The target is a DUF433 domain-containing protein from the FCB group of bacteria, and the sequence used here may be just one domain of it. Its binding site spans helices and loops, mixing hydrophobic side chains with charged ones.

Target sequence: MKFQRITISADQMGGLPCIRGLRIPVSVIVDLVAANTSDEEILRLYPDLEPEDIREALAYAAVAVRERELPLQMTP

The binder is a nanobody of 121 residues, starting as: QVQLVESGGGLVQAGGSLRLSCAASGFTDSYLRIYWYRQAPGKEREWVAAIDSDDGDTRYADSVKGRFTISRDNAKNTVYLQMNSLKPEDTAVYYCNVVSYSLTSGPKGYWGQGTQVTVSA

Predicted starting complex, target first:
Amino acid sequence: MKFQRITISADQMGGLPCIRGLRIPVSVIVDLVAANTSDEEILRLYPDLEPEDIREALAYAAVAVRERELPLQMTP
Amino acid sequence: QVQLVESGGGLVQAGGSLRLSCAASGFTDSYLRIYWYRQAPGKEREWVAAIDSDDGDTRYADSVKGRFTISRDNAKNTVYLQMNSLKPEDTAVYYCNVVSYSLTSGPKGYWGQGTQVTVSA
């Protein structure tokens, strides 16, 4: 799957995936959606985003989750 | 405490230039994007320009591309808007807006009080 709107650079936010070279990480978009923030509210907060950025950020996150597991258990 | 102070507005003739400043202090969050907006009388507030807090990525609304330049001075913690080739249509109150993000509190927008720019024909 190709992600045309996702950028990764060691010089930006330590290499976190971001939207189109902006200082807006994919994780911020995912957090906003998870908090029930509407697309309209996200675009008001970040007016240089486009609606397609939100869709692609979520698609990227879905692929990333399939590629690794998060540790959900505490270990002593 | 977060503080945003705009300055540099004034009266200028069409074709002239002004430089606006936004002095920002008190930010501890790691995800900052800084915007200039403007609001003309009887119109909705509109976005004008954006810059990242640390790497200088800049974006512009189509209405100002090629005439306005956003920049920052890291040593002064200040963002600038250089406005050239001004038109009467650029007359507005200009606002600085900072969007910060914390993993625990999410994104939060902060606004200055605005600075008036008036462009006479």
């Amino acid at each position: 799957m190709k992600f045309q709107r996702i950028t990764i650079s060691a010089d930006q936010m330590g290499g976190l995936p971001c939207i189109r070279g902006l200082r807006i990480p994919v994780s911020v978009i995912v957090d906003l959606v998870a908090a029930n923030t509407s697309d309209e509210e996200i675009l008001r907060l970040y007016p240089d985003l486009e609606p397609e950025d939100i869709r692609e950020a979520l698609a990227y996150a879905a692929v990333a989750v399939r590629e690794r597991e998060l540790p959900l258990q505490m270990t002593p | 405490q977060v503080q945003l102070v705009e300055s540099g507005g004034g009266l200028v003739q069409a074709g002239g230039s002004l430089r606006l400043s936004c002095a920002a202090s008190g930010f501890t969050d790691s995800y900052l994007r800084i915007y200039w907006y403007r609001q003309a009388p009887g119109k909705e507030r509109e976005w004008v320009a954006a810059i990242d807090s640390d790497d200088g990525d800049t974006r512009y609304a189509d209405s100002v591309k090629g005439r306005f330049t956003i920049s920052r001075d890291n040593a002064k913690n200040t963002v600038y808007l250089q406005m050239n080739s001004l038109k009467p249509e650029d007359t507005a109150v200009y606002y600085c807006n900072v969007v910060s993000y914390s993993l625990t509190s999410g994104p939060k927008g902060y606004w200055g009080q605005g600075t008036q720019v008036t462009v006479s024909a």

Residues are numbered sequentially along each chain, not by an antibody scheme. All structures and binding outcomes here come from computation, and none is measured.

In the starting model, the nanobody's CDR1 loop and framework meet target Y46, P47 and D48. CDR2 lies along target R20 to R23, and CDR3 reaches the helical surface around target V28 and L32. Each mutant is compared with the reference, the best design so far.

## Mutant 1: D57E/Y101F/L103F

Q: Binder Y101 rests on target V28 and hydrogen-bonds to target D31. Binder D57 only grazes target G21 and L22, and L103 brushes target D31. What does D57E/Y101F/L103F do?

A: It is expected to hurt badly, and the starting design stays. The mutant has no reliable modelled pose, so contacts cannot explain the loss.

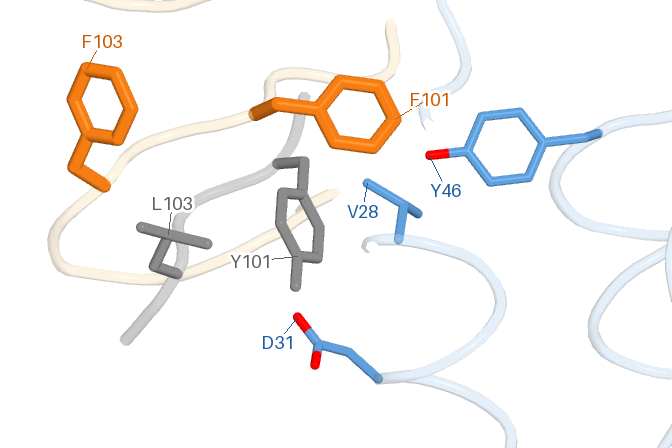
Y101F and L103F laid onto the reference pose, with old side chains in gray, new ones in orange and target V28, D31 and Y46 in blue. Each close-up shows one of several predicted models, with close polar atoms joined by dashes; some don't hold up in repeat predictions, and the text doesn't count them.

## Mutant 2: A50L/D57Y/P107G

Q: Binder P107 sits against target L32 and L45, while A50 skims target D48 and D57 skims target G21 and L22. How does A50L/D57Y/P107G fare?

A: This set is expected to reduce affinity and is dropped. No clear binding mode emerges. Glycine may cost both the packing and the stiffness of proline, though the other substitutions could also be responsible.

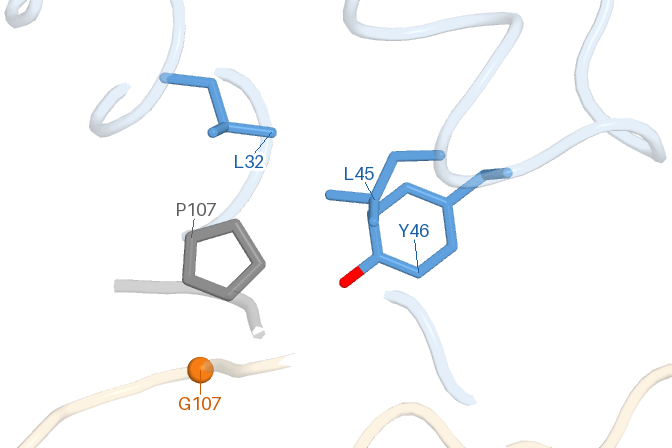
P107G laid onto the reference pose beside target L32, L45 and Y46.

## Mutant 3: Y101F/G106L/G109D

Q: In CDR3, Y101 touches target V28 and D31, while G106 and G109 have no lasting contact. What comes of Y101F/G106L/G109D?

A: The trio is expected to enhance affinity, and it becomes the reference. F101 gives up the hydrogen bond but nestles against target M13, P25 and V28. L106 covers target D31, L32 and A35, and D109 forms a salt bridge with target R44 while touching L45.

Elsewhere, binder R33 gains contact with target Y46 and binder P107 with target V28, while binder D52 loses a hydrogen bond to the target R23 backbone. Broader hydrophobic coverage plausibly drives the gain, but no single substitution can take the credit.

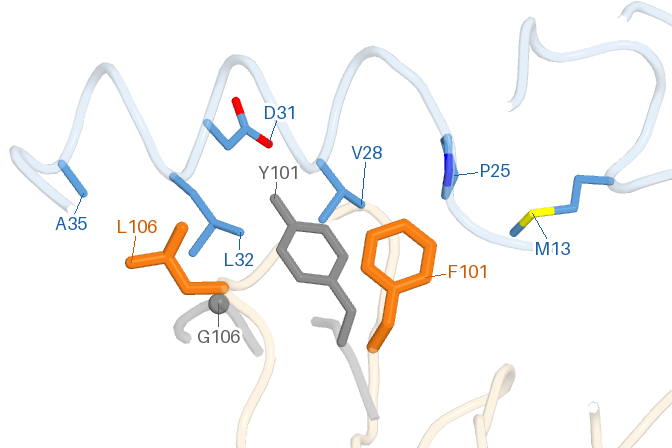
Y101F and G106L with target M13, P25, V28, D31, L32 and A35.

## Mutant 4: G56I

Q: G56 in CDR2 makes no consistent contact with the target. Does G56I matter?

A: It is expected to help, and is carried forward. The isoleucine finds no steady partner either, so contacts do not explain the gain. An effect on loop shape is one possibility.

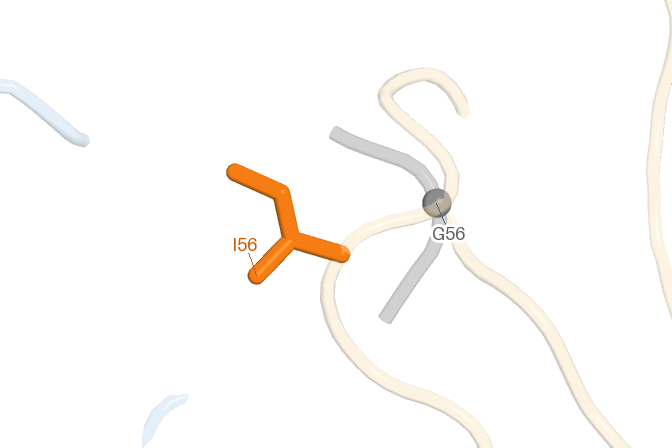
G56I, with no target residue near enough to draw.

## Mutant 5: D109S

Q: In the current reference model, binder D109 leans on target L45, without the salt bridge seen earlier. What happens with D109S?

A: Predicted affinity is about the same, so D109 stays. Serine only brushes target L45, and binder W47 gains a hydrogen bond to the target P47 backbone. A negative charge at 109 appears dispensable.

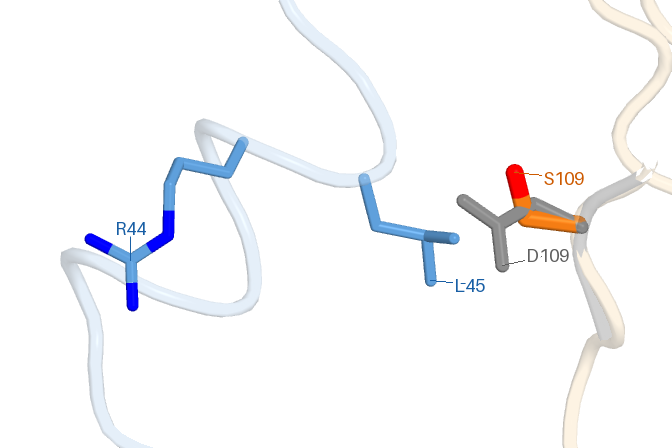
D109S beside target R44 and L45.

## Mutant 6: Y35V

Q: Y35 in CDR1 lies against target Y46, P47 and D48, and hydrogen-bonds to that aspartate. What is the effect of Y35V?

A: This one substitution is expected to reduce affinity sharply, and Y35 is kept. The model no longer settles on a pose. Valine probably falls short of the target loop, and it has no hydroxyl to offer.

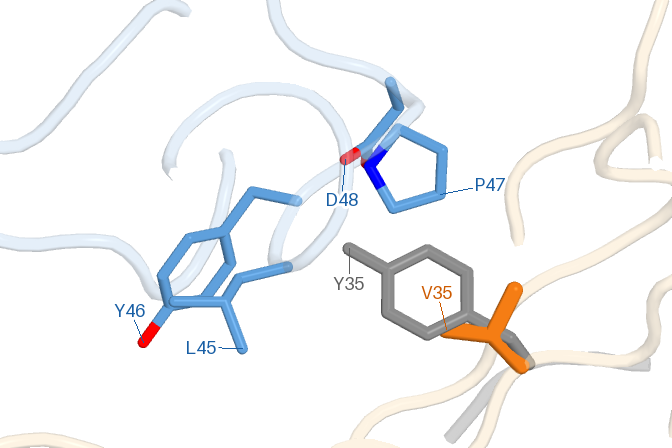
Y35V with target L45, Y46, P47 and D48.

## Mutant 7: R33K/D52T/V99E

Q: Binder R33 forms a salt bridge with target D48 and lies across target L22 and I24. Binder D52 touches target R23, and V99 meets target L45 and Y46. What about R33K/D52T/V99E?

A: Together they are expected to hurt greatly, so the reference holds. There is no dependable pose to inspect. Lysine may fit the arginine's niche poorly, or glutamate may put a charge against a nonpolar surface.

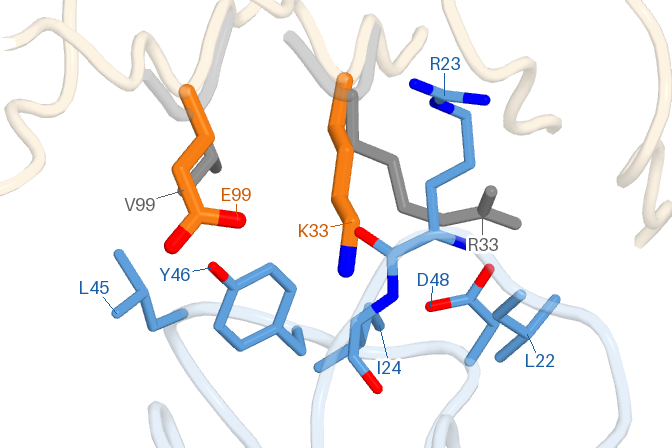
R33K and V99E laid onto the reference pose near target L22, I24, L45, Y46 and D48.

## Mutant 8: D109E

Q: Binder D109 contacts target L45. What does D109E, one carbon longer, change?

A: It is expected to make little difference and is not adopted. Glutamate keeps the contact and forms a salt bridge with target R44, while binder D54 loses its packing against target R23. Aspartate, serine and glutamate all fare alike, perhaps because a salt bridge here is exposed to water and worth little.

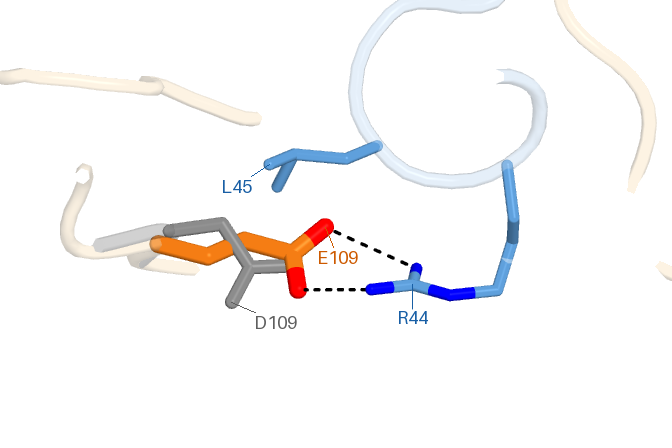
D109E beside target R44 and L45.

## Mutant 9: D55G/D57E/L103F

Q: In the reference, binder D55 has no stable contact, D57 grazes target R20, G21 and L22, and L103 touches target L16. Where does D55G/D57E/L103F lead?

A: The combination is expected to help, giving a new reference. G55 has no steady partner, E57 rests on target L22, and F103 spans target L16 and P25. The larger ring may cover that hydrophobic patch better, though its share is not isolated.

The reference now holds all three substitutions from mutant 1, which suggests that their effect depends on the surrounding sequence.

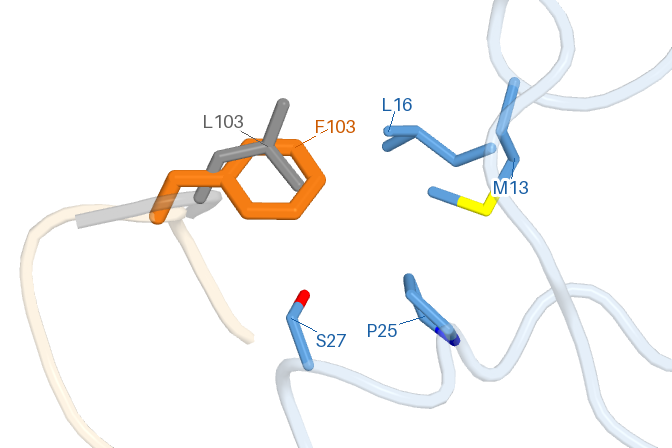
L103F with target M13, L16, P25 and S27.

## Mutant 10: R33K/F103H/P107V

Q: Binder R33 pairs with target D48 and touches target L22, I24 and Y46. F103 covers target L16 and P25, and P107 meets target V28, L32 and Y46. How does R33K/F103H/P107V compare?

A: It is expected to reduce affinity steeply and is set aside. The model cannot place it with confidence. Both mutants containing R33K fare poorly, which casts suspicion on lysine, but each also alters hydrophobic contacts in CDR3.

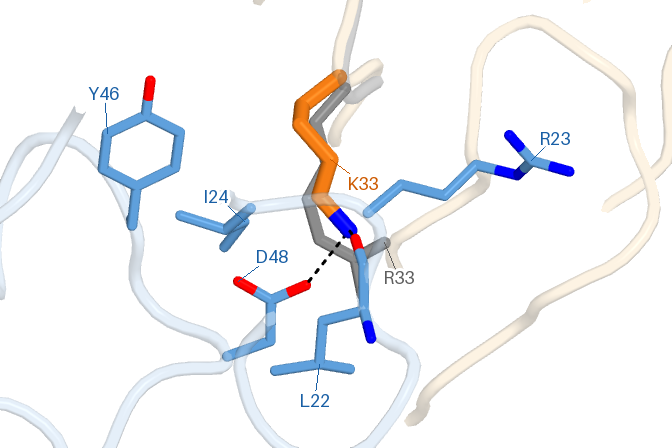
R33K among target L22, R23, I24, Y46 and D48.

## Mutant 11: Y35M/D52Y/E57L

Q: Binder Y35 engages target Y46, P47 and D48, D52 again hydrogen-bonds to the target R23 backbone, and E57 touches target L22. What follows from Y35M/D52Y/E57L?

A: These substitutions are expected to hurt severely, and none is kept. Without a credible pose the cause is uncertain, but methionine, like valine earlier, lacks the ring and hydroxyl of Y35. A bulky Y52 might also crowd target R23.

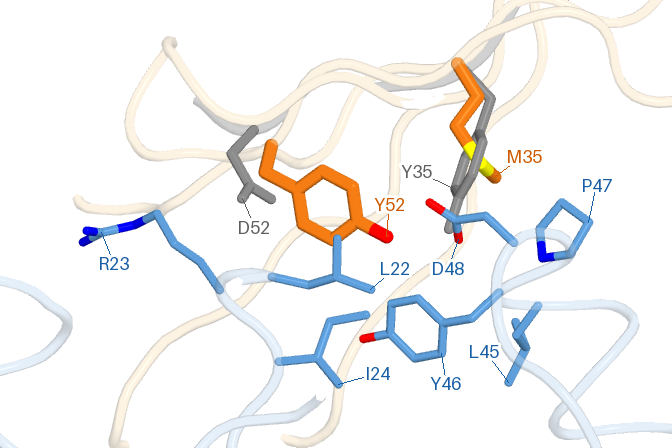
D52Y and Y35M laid onto the reference pose near target R23, Y46, P47 and D48.

## Mutant 12: R33W

Q: Binder R33 combines packing against target L22, I24 and Y46 with a salt bridge to target D48. What does R33W do alone?

A: Tryptophan is expected to reduce affinity by a wide margin, so arginine stays. No convincing complex forms in the model. The rigid, neutral ring cannot make the salt bridge and may be too broad for the space.

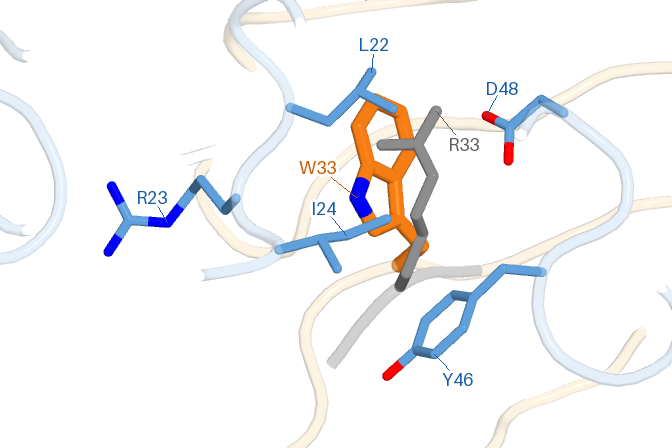
R33W laid onto the reference pose near target L22, I24, Y46 and D48.

## Mutant 13: R33N

Q: R33N puts a small polar side chain in the same binder position, facing target L22, I24, Y46 and D48. What is the result?

A: It too is expected to hurt heavily and is discarded. The pose is again unresolved. With both a large and a small neutral residue faring poorly, this position likely depends on arginine's mix of reach and charge.

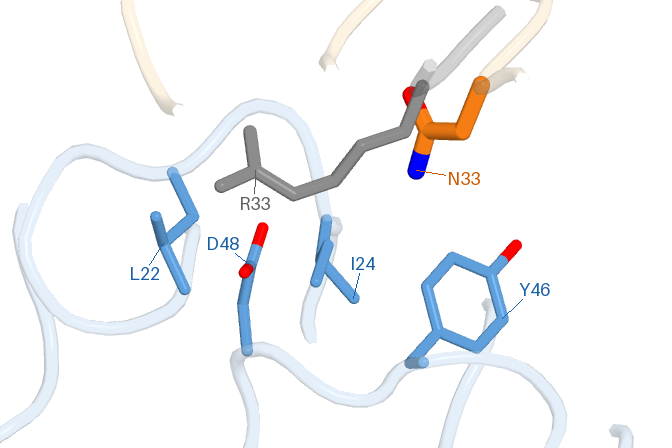
R33N with target L22, I24, Y46 and D48.

## Mutant 14: Y31I/R59V/F101I

Q: Binder Y31 touches target M13, and F101 covers target M13, P25 and V28. Binder R59 rests on target L22 and hydrogen-bonds to the target R20 backbone, close to that residue's like charge. How does Y31I/R59V/F101I turn out?

A: The reference stays, as this mutant is expected to reduce affinity greatly. I31 only skims target R23, I101 only skims target V28, and V59 shifts to target D48. Binder Y37 also loses target P47, and binder P107 loses target Y46. Any relief from charge repulsion seems outweighed by the lost packing and hydrogen bond.

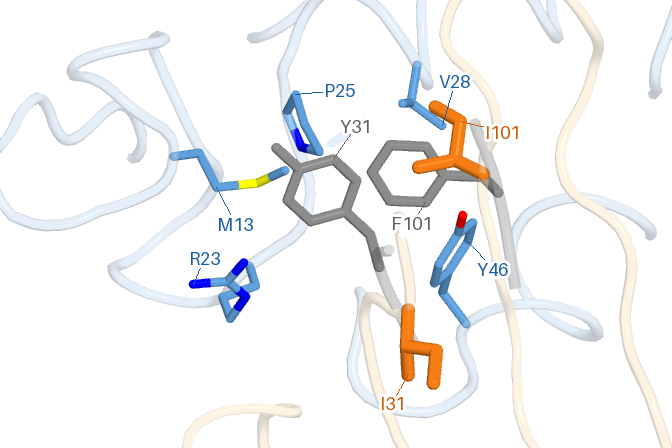
F101I and Y31I with target M13, R23, P25, V28 and Y46.

## Mutant 15: D54Q/R59Q/L106K

Q: Binder D54 forms a salt bridge with target R23, R59 contacts target R20 and L22, and L106 lies on target D31, L32 and A35. What does D54Q/R59Q/L106K bring?

A: It is expected to hurt and is not retained. Q54 makes a hydrogen bond in place of the salt bridge, Q59 keeps only target L22, and K106 hardly reaches target A35.

Binder D52 trades its backbone hydrogen bond for a salt bridge with target R23, which binder I56 and E57 now also touch. That apparently fails to offset a looser CDR3, where F101 loses target P25 and F103 loses target L16.

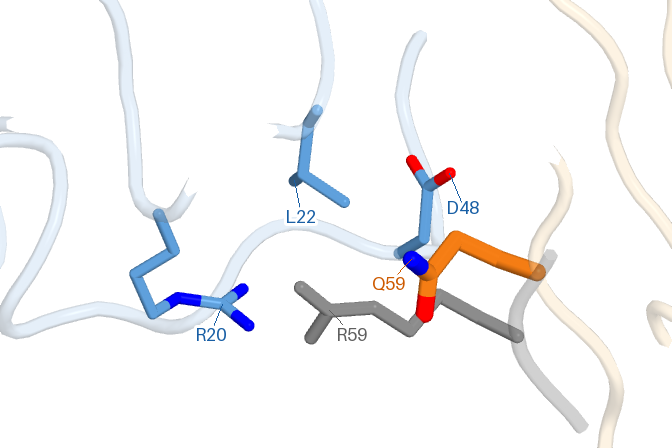
R59Q with target R20, L22 and D48.

## Mutant 16: F101W/L106R/P107F

Q: Binder F101, L106 and P107 together cover target M13, P25, V28, D31, L32, A35 and Y46. What happens when F101W/L106R/P107F enlarges all three?

A: The change is expected to reduce affinity markedly, leaving the reference in place. W101 touches only target V28, R106 has no steady partner, and F107 keeps target V28 and L32. Binder F103 comes off target L16 and P25. New contacts from binder S53 to target R23 and binder R59 to target D48 seem not to compensate. The extra bulk and charge probably disturb the fit of CDR3.

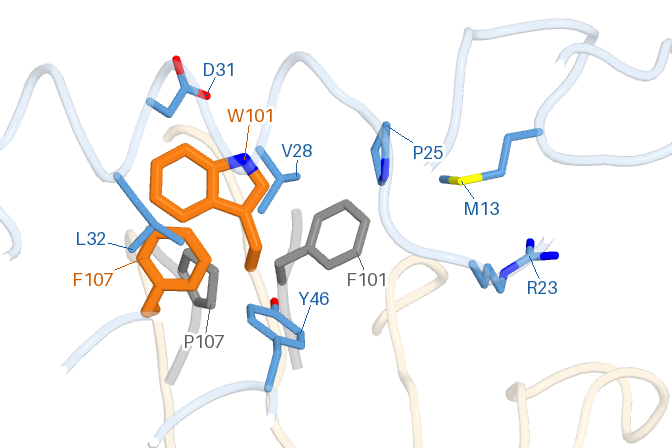
P107F and F101W with target M13, P25, V28, L32 and Y46.

## Mutant 17: Y31H/D52P/F101V

Q: Binder Y31 meets target M13, D52 hydrogen-bonds to the target R23 backbone, and F101 sits on target M13, P25 and V28. How does Y31H/D52P/F101V do?

A: It is expected to hurt a great deal and is dropped. H31 still touches target M13, P52 touches target R23 without the hydrogen bond, and V101 merely grazes target V28 and Y46. Binder Y37 loses target P47 and binder R59 its hydrogen bond, although binder R33 and E57 gain contacts along the target loop. As in mutant 14, a smaller residue at 101 may leave the hydrophobic patch uncovered, though neither mutant tests this alone.

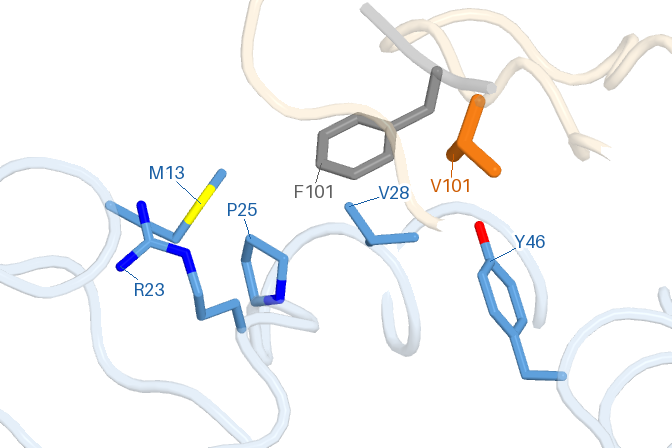
F101V with target M13, R23, P25, V28 and Y46.

## The resulting design

The best design is mutant 9, which carries D55G/G56I/D57E/Y101F/L103F/G106L/G109D. Together these are expected to enhance affinity greatly over the start, and the modelled interface is moderately confident.

Final sequence: QVQLVESGGGLVQAGGSLRLSCAASGFTDSYLRIYWYRQAPGKEREWVAAIDSDGIETRYADSVKGRFTISRDNAKNTVYLQMNSLKPEDTAVYYCNVVSFSFTSLPKDYWGQGTQVTVSA

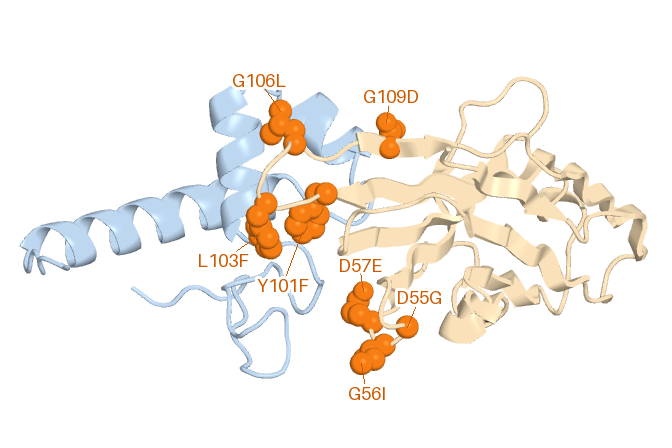
The whole final complex, with the target in pale blue, the binder in pale orange and side chains that differ from the start as orange spheres.

## What this target wants

The predictions most clearly favor arginine at binder position 33 and tyrosine at 35. Both engage target D48 while packing against its neighbors, and single substitutions at either are expected to hurt badly. Framework Y37 and W47 support them around target P47.

In CDR3, the predictions favor well-fitted hydrophobic side chains: V99, F101, F103, L106 and P107, with the two rings covering target M13, L16, P25 and V28. In CDR2, they favor D52 and D54 beside target R23, and R59 at the target R20 backbone. These preferences come from combined substitutions, so each is less certain. Binder I56 is expected to help without a steady contact, while position 109 accepts aspartate, glutamate or serine.

The models argue against replacing binder R33 or Y35, and against combinations that resize F101, replace P107 or put charge at 99 or 106.